# Fitting a nanobody to an ArsR-type protein

The starting design is a 124-residue nanobody set against an HTH arsR-type domain-containing protein from an unclassified Chitinophaga.

Target sequence: MRQPDPFQAIADPGRREILFLLSKEKLSMNALAENFDISRPAVSKHVKILYEAGLIMITEQGRERYCELSAGI

Starting nanobody: QVQLVESGGGLVQAGDSLRLACAASGITSSYYTMGWFRQAPGKEREYIARISPSGLLTYYADSVKGRYTISRDNAKNTAYLQMNSLKPEDTANYYCAAARIYRRLTSEESVDYWGQGTQVTVSS

A model of the two together, with the target as the first chain:
């Protein structure tokens, strides 16, 4: 399966907002989802698209999954 | 010290437009969702609109959808509410609200900072 084109990954305003939020601080999946009117699974799908495009990193800390902007690139 | 200061309220006629502003100080507004609530006489305070920290996404309560437009200017630390086609039912005290980006700004419990409110009165 092809890795998403970075330009396609940022075409969606919701995904651009996710990147803006993460430019301010690292956020758990739950905290990130509080910024949207769509379901948690729908937010998670957006996050996966950004992750596969190399734009964000996801790390596990305890029982939480945290999102943050990728360094470099 | 955080302050949200609303301006632009007043007495207008049905069908008129009005623009509210909310100037923030003591915070950097781009770290916050900004929104507006209102409280009509004898009623509970109700959520009416919010705008994402970047300004890209806006959300509205059904009661105002299509008539109100929320916007923001992060360089001026200010949010705005454009209210068109005003009705007597829109008469209320209008409150600016701000919440950190890990809170949903759709209920009073989620609000980190409140303005003092500005009165909008719409006569028939």

Numbering runs sequentially along each chain, not by an antibody scheme. All structures and changes in binding here are computed, not measured.

The binder's CDR2 lies along a target helix: S52 and S54 hydrogen-bond to target E17, P53 rests on target F20 and L21, and L56 and L57 cover target P13, R16, E17 and F36. CDR1 meets target K24, while CDR3's I101 settles against target L21, E25 and L27. Salt bridges join binder R100 to target E25, and binder R50 and R104 to target D37.

Each round alters the current lead, initially the starting design. Replacements carry forward only when a variant becomes the new lead.

## Round 1

Is the Y31T variant a stronger predicted binder than the current lead?

Result: No, weaker. Threonine still touches target K24, but hydrogen bonds disappear between binder S30 and that lysine, and between binder R104 and the target F36 backbone. The short, branched side chain may support the surrounding contacts less well.

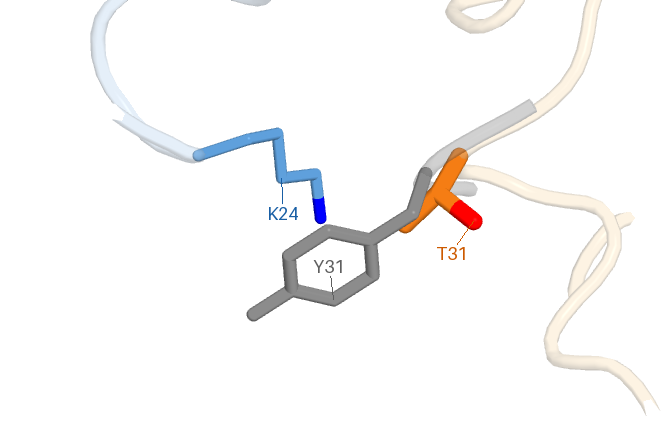
Y31T beside target K24, with the old side chain gray, the new one orange and target residues blue. In every panel, a dashed line is a polar contact in that particular model; the text counts only contacts that most of the models share.

## Round 2

Could L56W give the binder a tighter hold on the target?

Result: No, a looser hold is predicted. Tryptophan keeps leucine's contact with target R16 and adds E17, while binder R104 gains a salt bridge to target E34. These gains do not explain the decline.

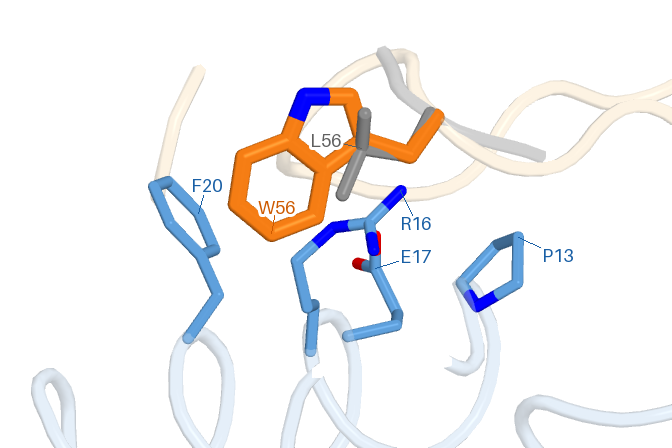
L56W with target P13, R16, E17 and F20.

## Round 3

Predict the direction in which Y31T/T33A/P53A shifts affinity for the target.

Result: Downward; predicted affinity drops sharply, and no reliable pose emerges. In the lead, binder Y31 meets target K24, T33 grazes target N35, and P53 covers target F20 and L21. Shrinking them all may remove too much packing, though their shares cannot be separated.

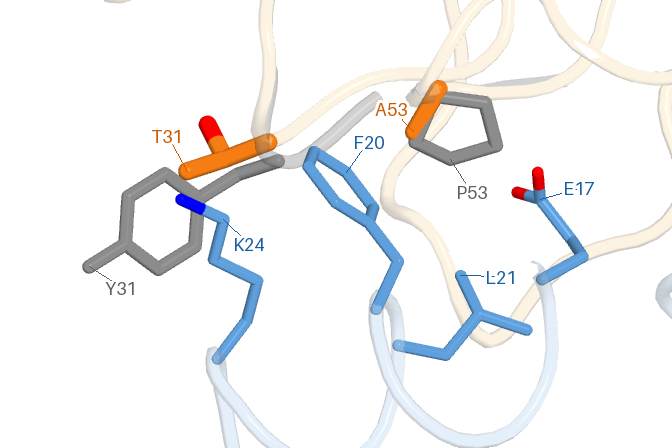
P53A and Y31T with target E17, F20, L21 and K24.

## Round 4

Is the T33I/R50Q/L56I variant a stronger predicted binder than the current lead?

Result: No, far weaker, with its placement uncertain. Glutamine cannot reproduce binder R50's salt bridge to target D37, and the isoleucines change the shapes beside target N35 and R16. Lost charge is a plausible cause, but is not tested alone.

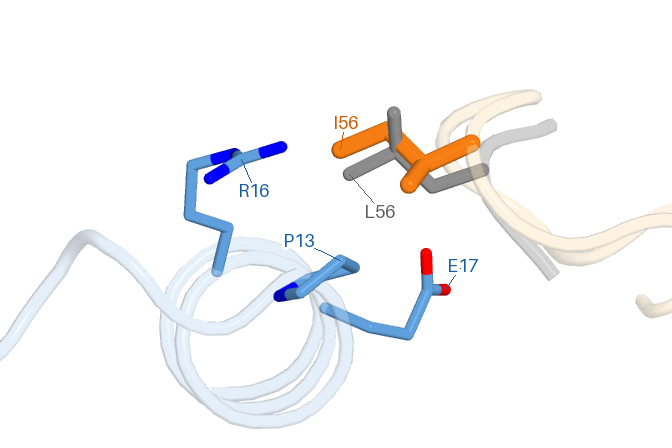
L56I with target P13, R16 and E17.

## Round 5

Could S54T/G55L/R103I give the binder a tighter hold on the target?

Result: No, the modelled hold is much looser, without a dependable pose. Binder S54 hydrogen-bonds to target E17 in the lead, while G55 and R103 only brush target E17 and E34, respectively. Extra bulk may crowd the CDR2 turn, although R103I could also contribute.

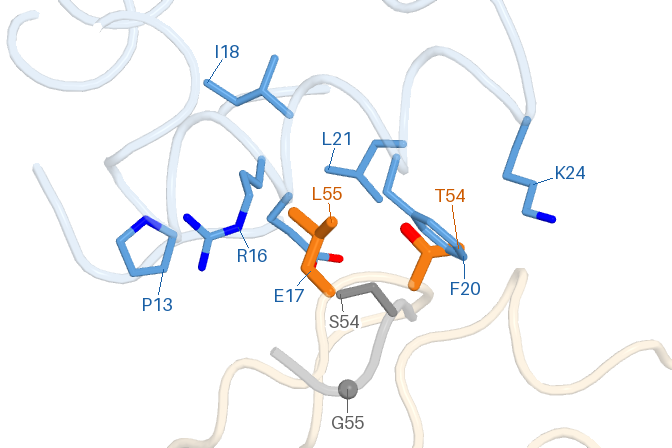
S54T and G55L, laid onto the earlier design's pose, near target R16, E17, F20 and L21.

## Round 6

Predict the direction in which S30N/S54T/Y102L shifts affinity for the target.

Result: Downward; a steep fall is predicted, and the complex cannot be placed with confidence. The replacements affect binder S30 at target F20 and K24, S54 at target E17 and F20, and Y102 at target A31. S54T recurs from round 5, making it a suspect without isolating it.

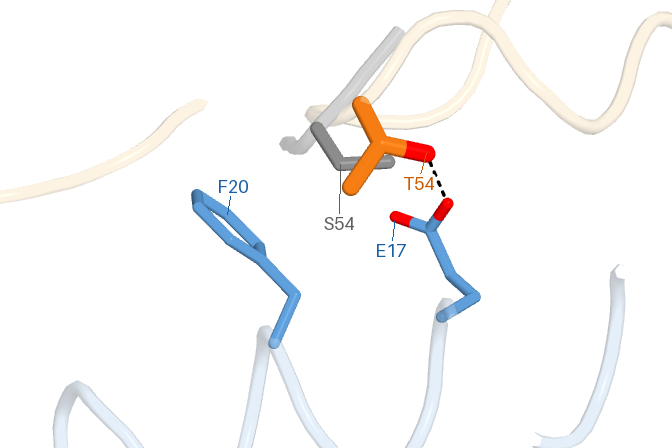
S54T with target E17 and F20.

## Round 7

Is the S30G/S54G/L56F variant a stronger predicted binder than the current lead?

Result: Yes, stronger, and it becomes the current lead. Where leucine met only target R16, binder F56 spans target P13, R16 and E17, with a backbone hydrogen bond to E17. Binder L57 also reaches target G14.

The glycines give up the serines' side-chain contacts with target E17, F20 and K24, though G54 retains its backbone bond to E17. Binder R104 loses its bond to target F36. A trimmer turn may let the ring settle against the helix, but credit belongs to the combination.

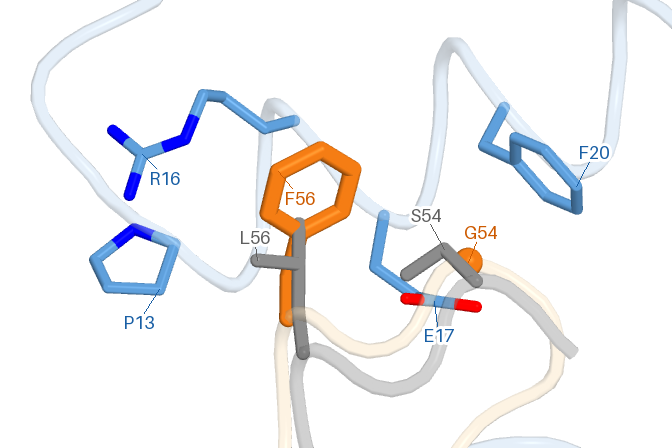
L56F and S54G with target P13, R16, E17 and F20.

## Round 8

Could L57V give the binder a tighter hold on the target?

Result: No, a looser hold is expected. Leucine touches target P13, G14, E17 and F36, whereas valine keeps only E17. The shorter side chain apparently underfills this patch, despite new contacts from binder Y59 and R104 around target F36 and D37.

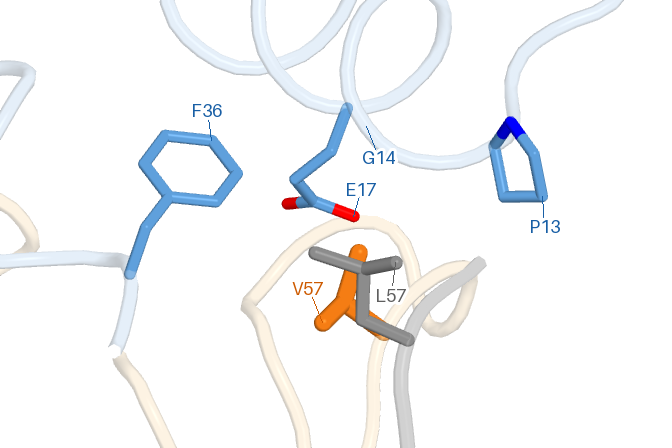
L57V with target P13, G14, E17 and F36.

## Round 9

Predict the direction in which F56Y shifts affinity for the target.

Result: Neither direction; predicted affinity is about unchanged, so F56 stays. Tyrosine preserves the packing on target P13, R16 and E17 and the backbone bond to E17. Its hydroxyl appears to add nothing.

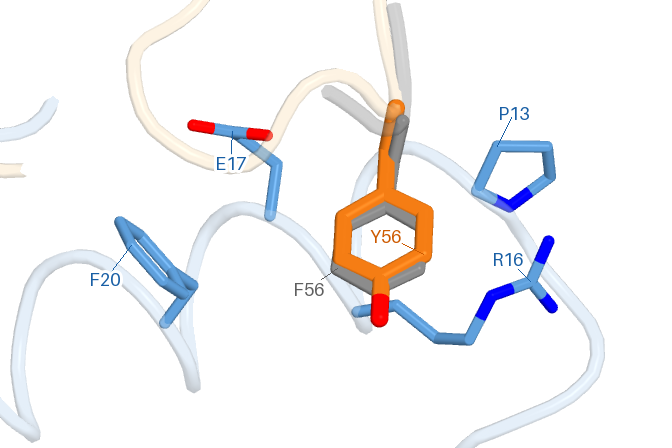
F56Y with target P13, R16, E17 and F20.

## Round 10

Is the G54N variant a stronger predicted binder than the current lead?

Result: No, much weaker, with no trustworthy pose. Binder G54 bonds to target E17 through its backbone. Glycine and serine both fit here, whereas asparagine and the threonine-containing variants fare badly, suggesting very limited room.

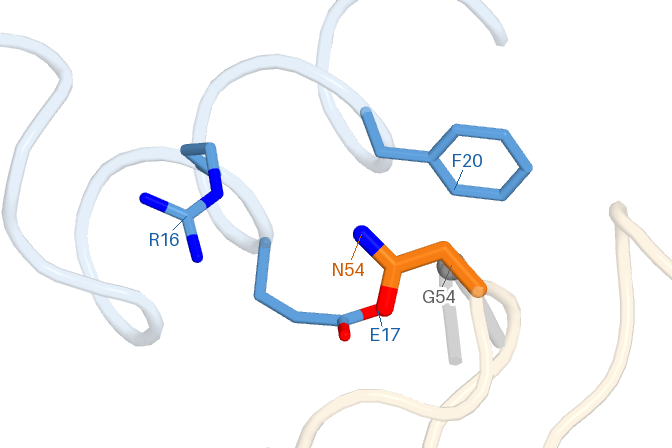
G54N with target R16, E17 and F20.

## Round 11

Could P53W give the binder a tighter hold on the target?

Result: No, the predicted hold is far looser. Tryptophan keeps proline's partners, target F20 and L21, and adds K24. Some contacts form elsewhere, but binder L57 loses target G14 and binder I101 loses target E25. The large ring may displace its neighbours, and proline's restraint on the loop is gone.

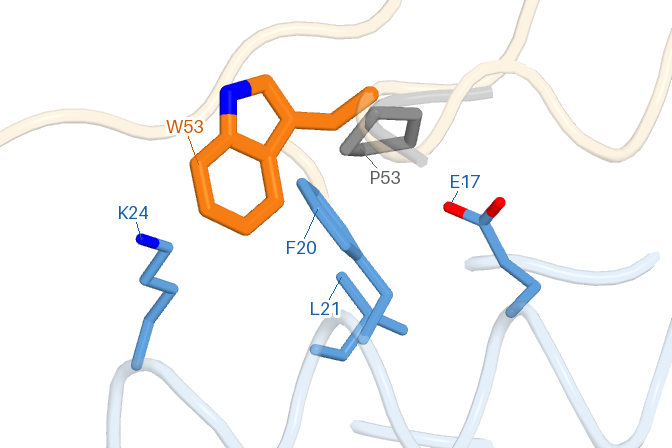
P53W with target E17, F20, L21 and K24.

## Round 12

Predict the direction in which P53Y shifts affinity for the target.

Result: Downward; affinity is predicted to drop. Tyrosine also covers target F20 and L21, yet binder Y59 loses target D37, and binder I101 loses target E25 and its backbone bond to target N35. Compact proline seems to let the rest of the interface close more fully.

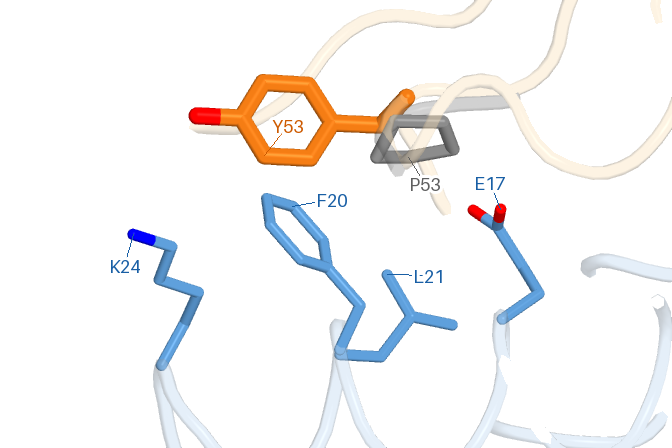
P53Y with target E17, F20, L21 and K24.

## Round 13

Is the Y31L variant a stronger predicted binder than the current lead?

Result: No, roughly equivalent, and Y31 remains. Leucine still lies against target K24 but lacks the hydrogen bond that tyrosine makes to its backbone in this lead. Neither that bond nor an aromatic ring appears essential.

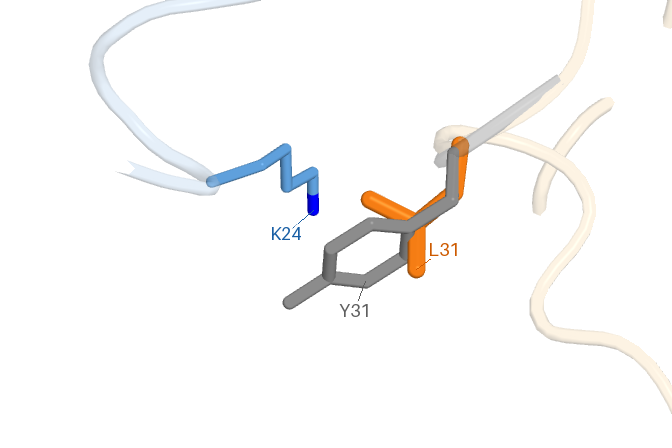
Y31L beside target K24.

## Round 14

Could R104V give the binder a tighter hold on the target?

Result: No, the computed hold loosens. Arginine rests on target E34 and forms a salt bridge with target D37, while valine scarcely reaches E34. This acidic patch probably rewards a long, positively charged side chain.

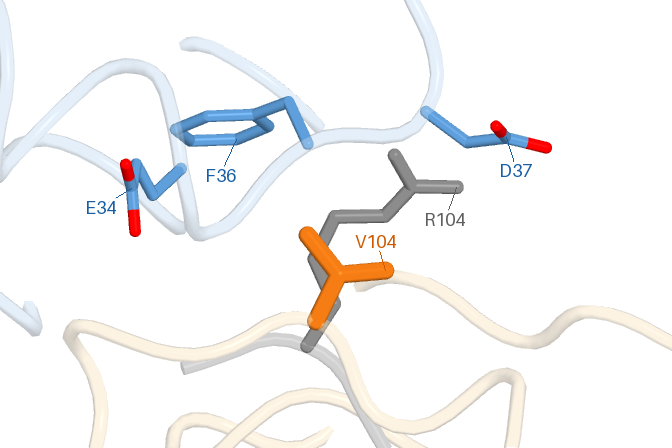
R104V with target E34, F36 and D37.

## Round 15

Predict the direction in which S52P/G55P/F56G shifts affinity for the target.

Result: Downward; a large drop is predicted, with no credible pose. Binder S52 gives up the hydroxyl that bonds to target E17, and F56 the ring covering target P13, R16 and E17. Proline at 55, also beside E17, restricts the backbone. Any of these could disrupt CDR2.

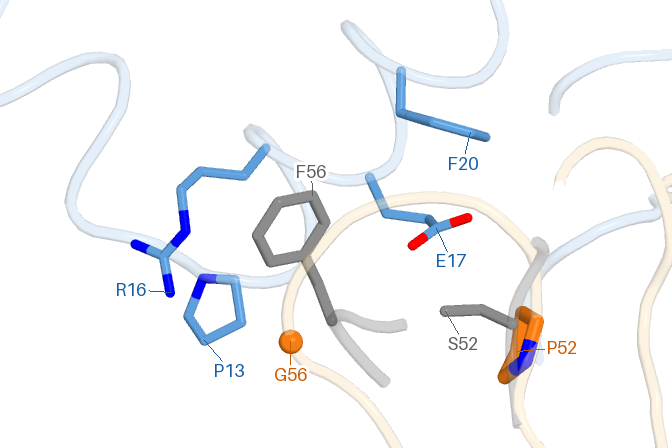
F56G and S52P, laid onto the earlier design's pose, with target P13, R16, E17 and F20.

## Round 16

Is the R50H/F56H/Y59R variant a stronger predicted binder than the current lead?

Result: No, weaker, and the pose shifts. Binder H50 trades the salt bridge to target D37 for contacts with target N35 and F36, while H56 loses target R16. Binder R59 keeps target D37 and adds E34 and F36. Binder T58 and Y60 gain backbone bonds to target D37, but L57 leaves target P13 and G14, and I101 leaves target E25. The gains apparently fail to offset the losses.

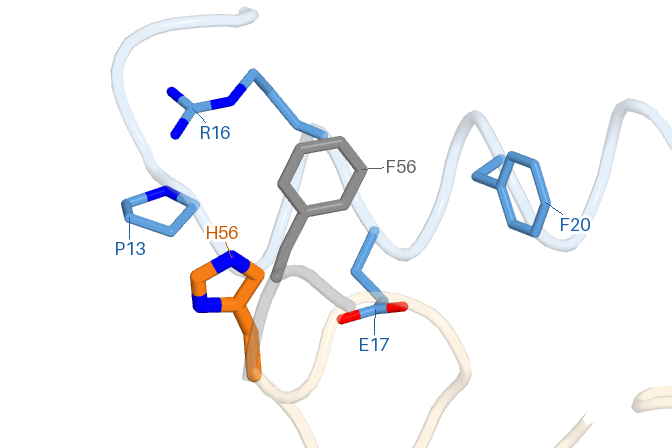
F56H with target P13, R16, E17 and F20.

## Round 17

Could G30S/G55S/L57P give the binder a tighter hold on the target?

Result: No, a far looser hold is predicted, and the pose is unresolved. The replaced glycines make only glancing contact, G30 with target F20 and K24, and G55 with target E17. Binder L57, however, spans target P13, G14, E17 and F36. Its loss fits round 8, though the serines may matter too.

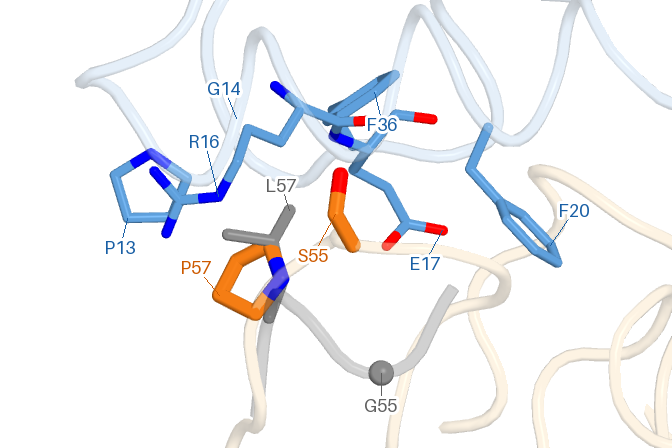
L57P and G55S, laid onto the earlier design's pose, near target P13, G14, E17 and F36.

## Round 18

Predict the direction in which Y102D shifts affinity for the target.

Result: Upward; predicted affinity rises, making this the current lead. Tyrosine only skims target A31, E34 and N35, whereas aspartate sits against A31. Binder Y59 gains packing on target F36 and hydrogen bonds to the target N35 and D37 backbones. Aspartate forms no salt bridge to the target, so its smaller size may be what permits a closer fit.

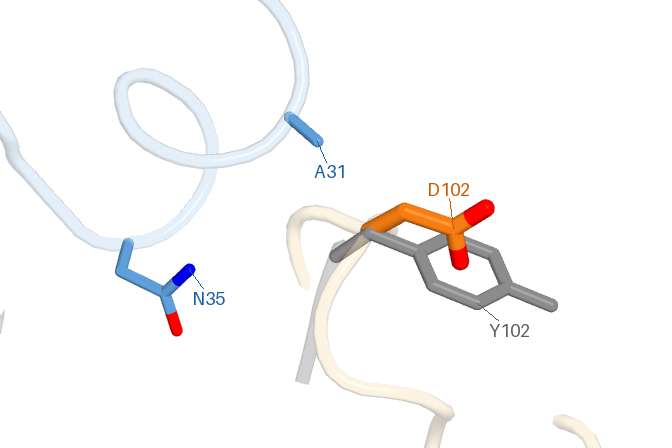
Y102D with target A31 and N35.

## Round 19

Is the Y31I variant a stronger predicted binder than the current lead?

Result: No, weaker. Isoleucine touches target L21 and E25 as well as K24, and binder I101 gains packing on target N35, but binder Y59 loses target F36 and D37. Since threonine also lowers predicted binding and leucine does not, branching next to the backbone may suit position 31 poorly.

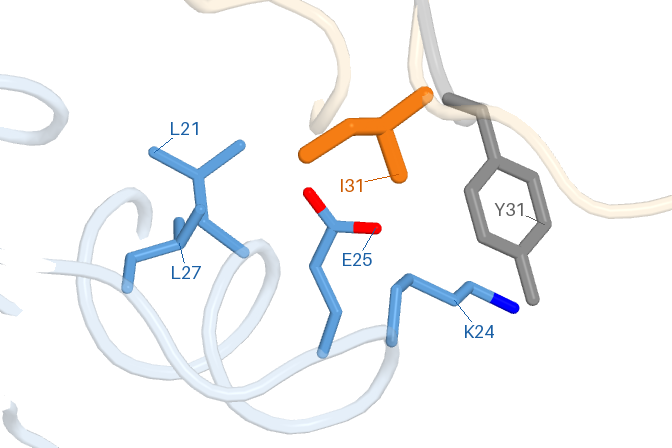
Y31I with target L21, K24, E25 and L27.

## The final design

The best design is the round 18 lead, carrying S30G/S54G/L56F/Y102D. It is predicted to bind far better than the start, with moderate confidence in its modelled interface.

Final sequence: QVQLVESGGGLVQAGDSLRLACAASGITSGYYTMGWFRQAPGKEREYIARISPGGFLTYYADSVKGRYTISRDNAKNTAYLQMNSLKPEDTANYYCAAARIDRRLTSEESVDYWGQGTQVTVSS

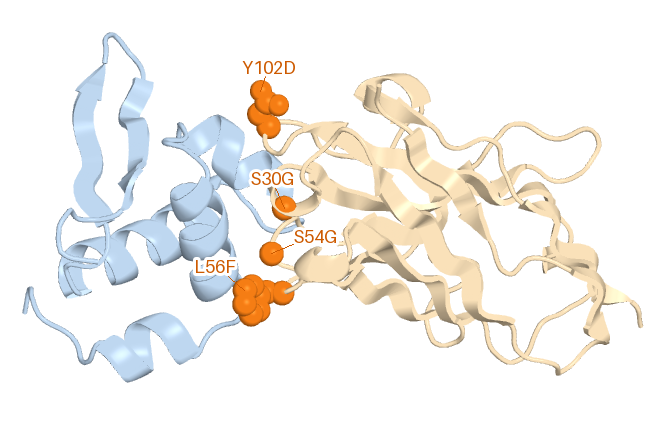
The whole final complex, with the target pale blue, the binder pale orange and side chains that differ from the start as orange spheres.

## What this target wants

The predictions favor a compact CDR2 around target E17, with hydrogen bonds from binder S52 and the backbones of G54, G55 and F56. They favor proline at binder position 53 against target F20 and L21, phenylalanine or tyrosine at 56 over target P13 and R16, and leucine at 57 reaching target G14 and F36.

Elsewhere, the favored model pairs binder R50 and R104 with target D37, and R100 with target E25, although only R104 is tested alone. Binder I101 supplies nonpolar packing at target L21 and L27, Y59 bonds to the target backbone around F36, and the small D102 sits at target A31. Tyrosine or leucine serves at binder position 31, beside target K24.

The predictions argue against large rings at binder position 53, anything bigger than serine at 54, tryptophan at 56, shortening 57, threonine or isoleucine at 31, and removing the arginine at 104. Extra contacts at one position often come with losses elsewhere, so a replacement is best judged across the whole interface.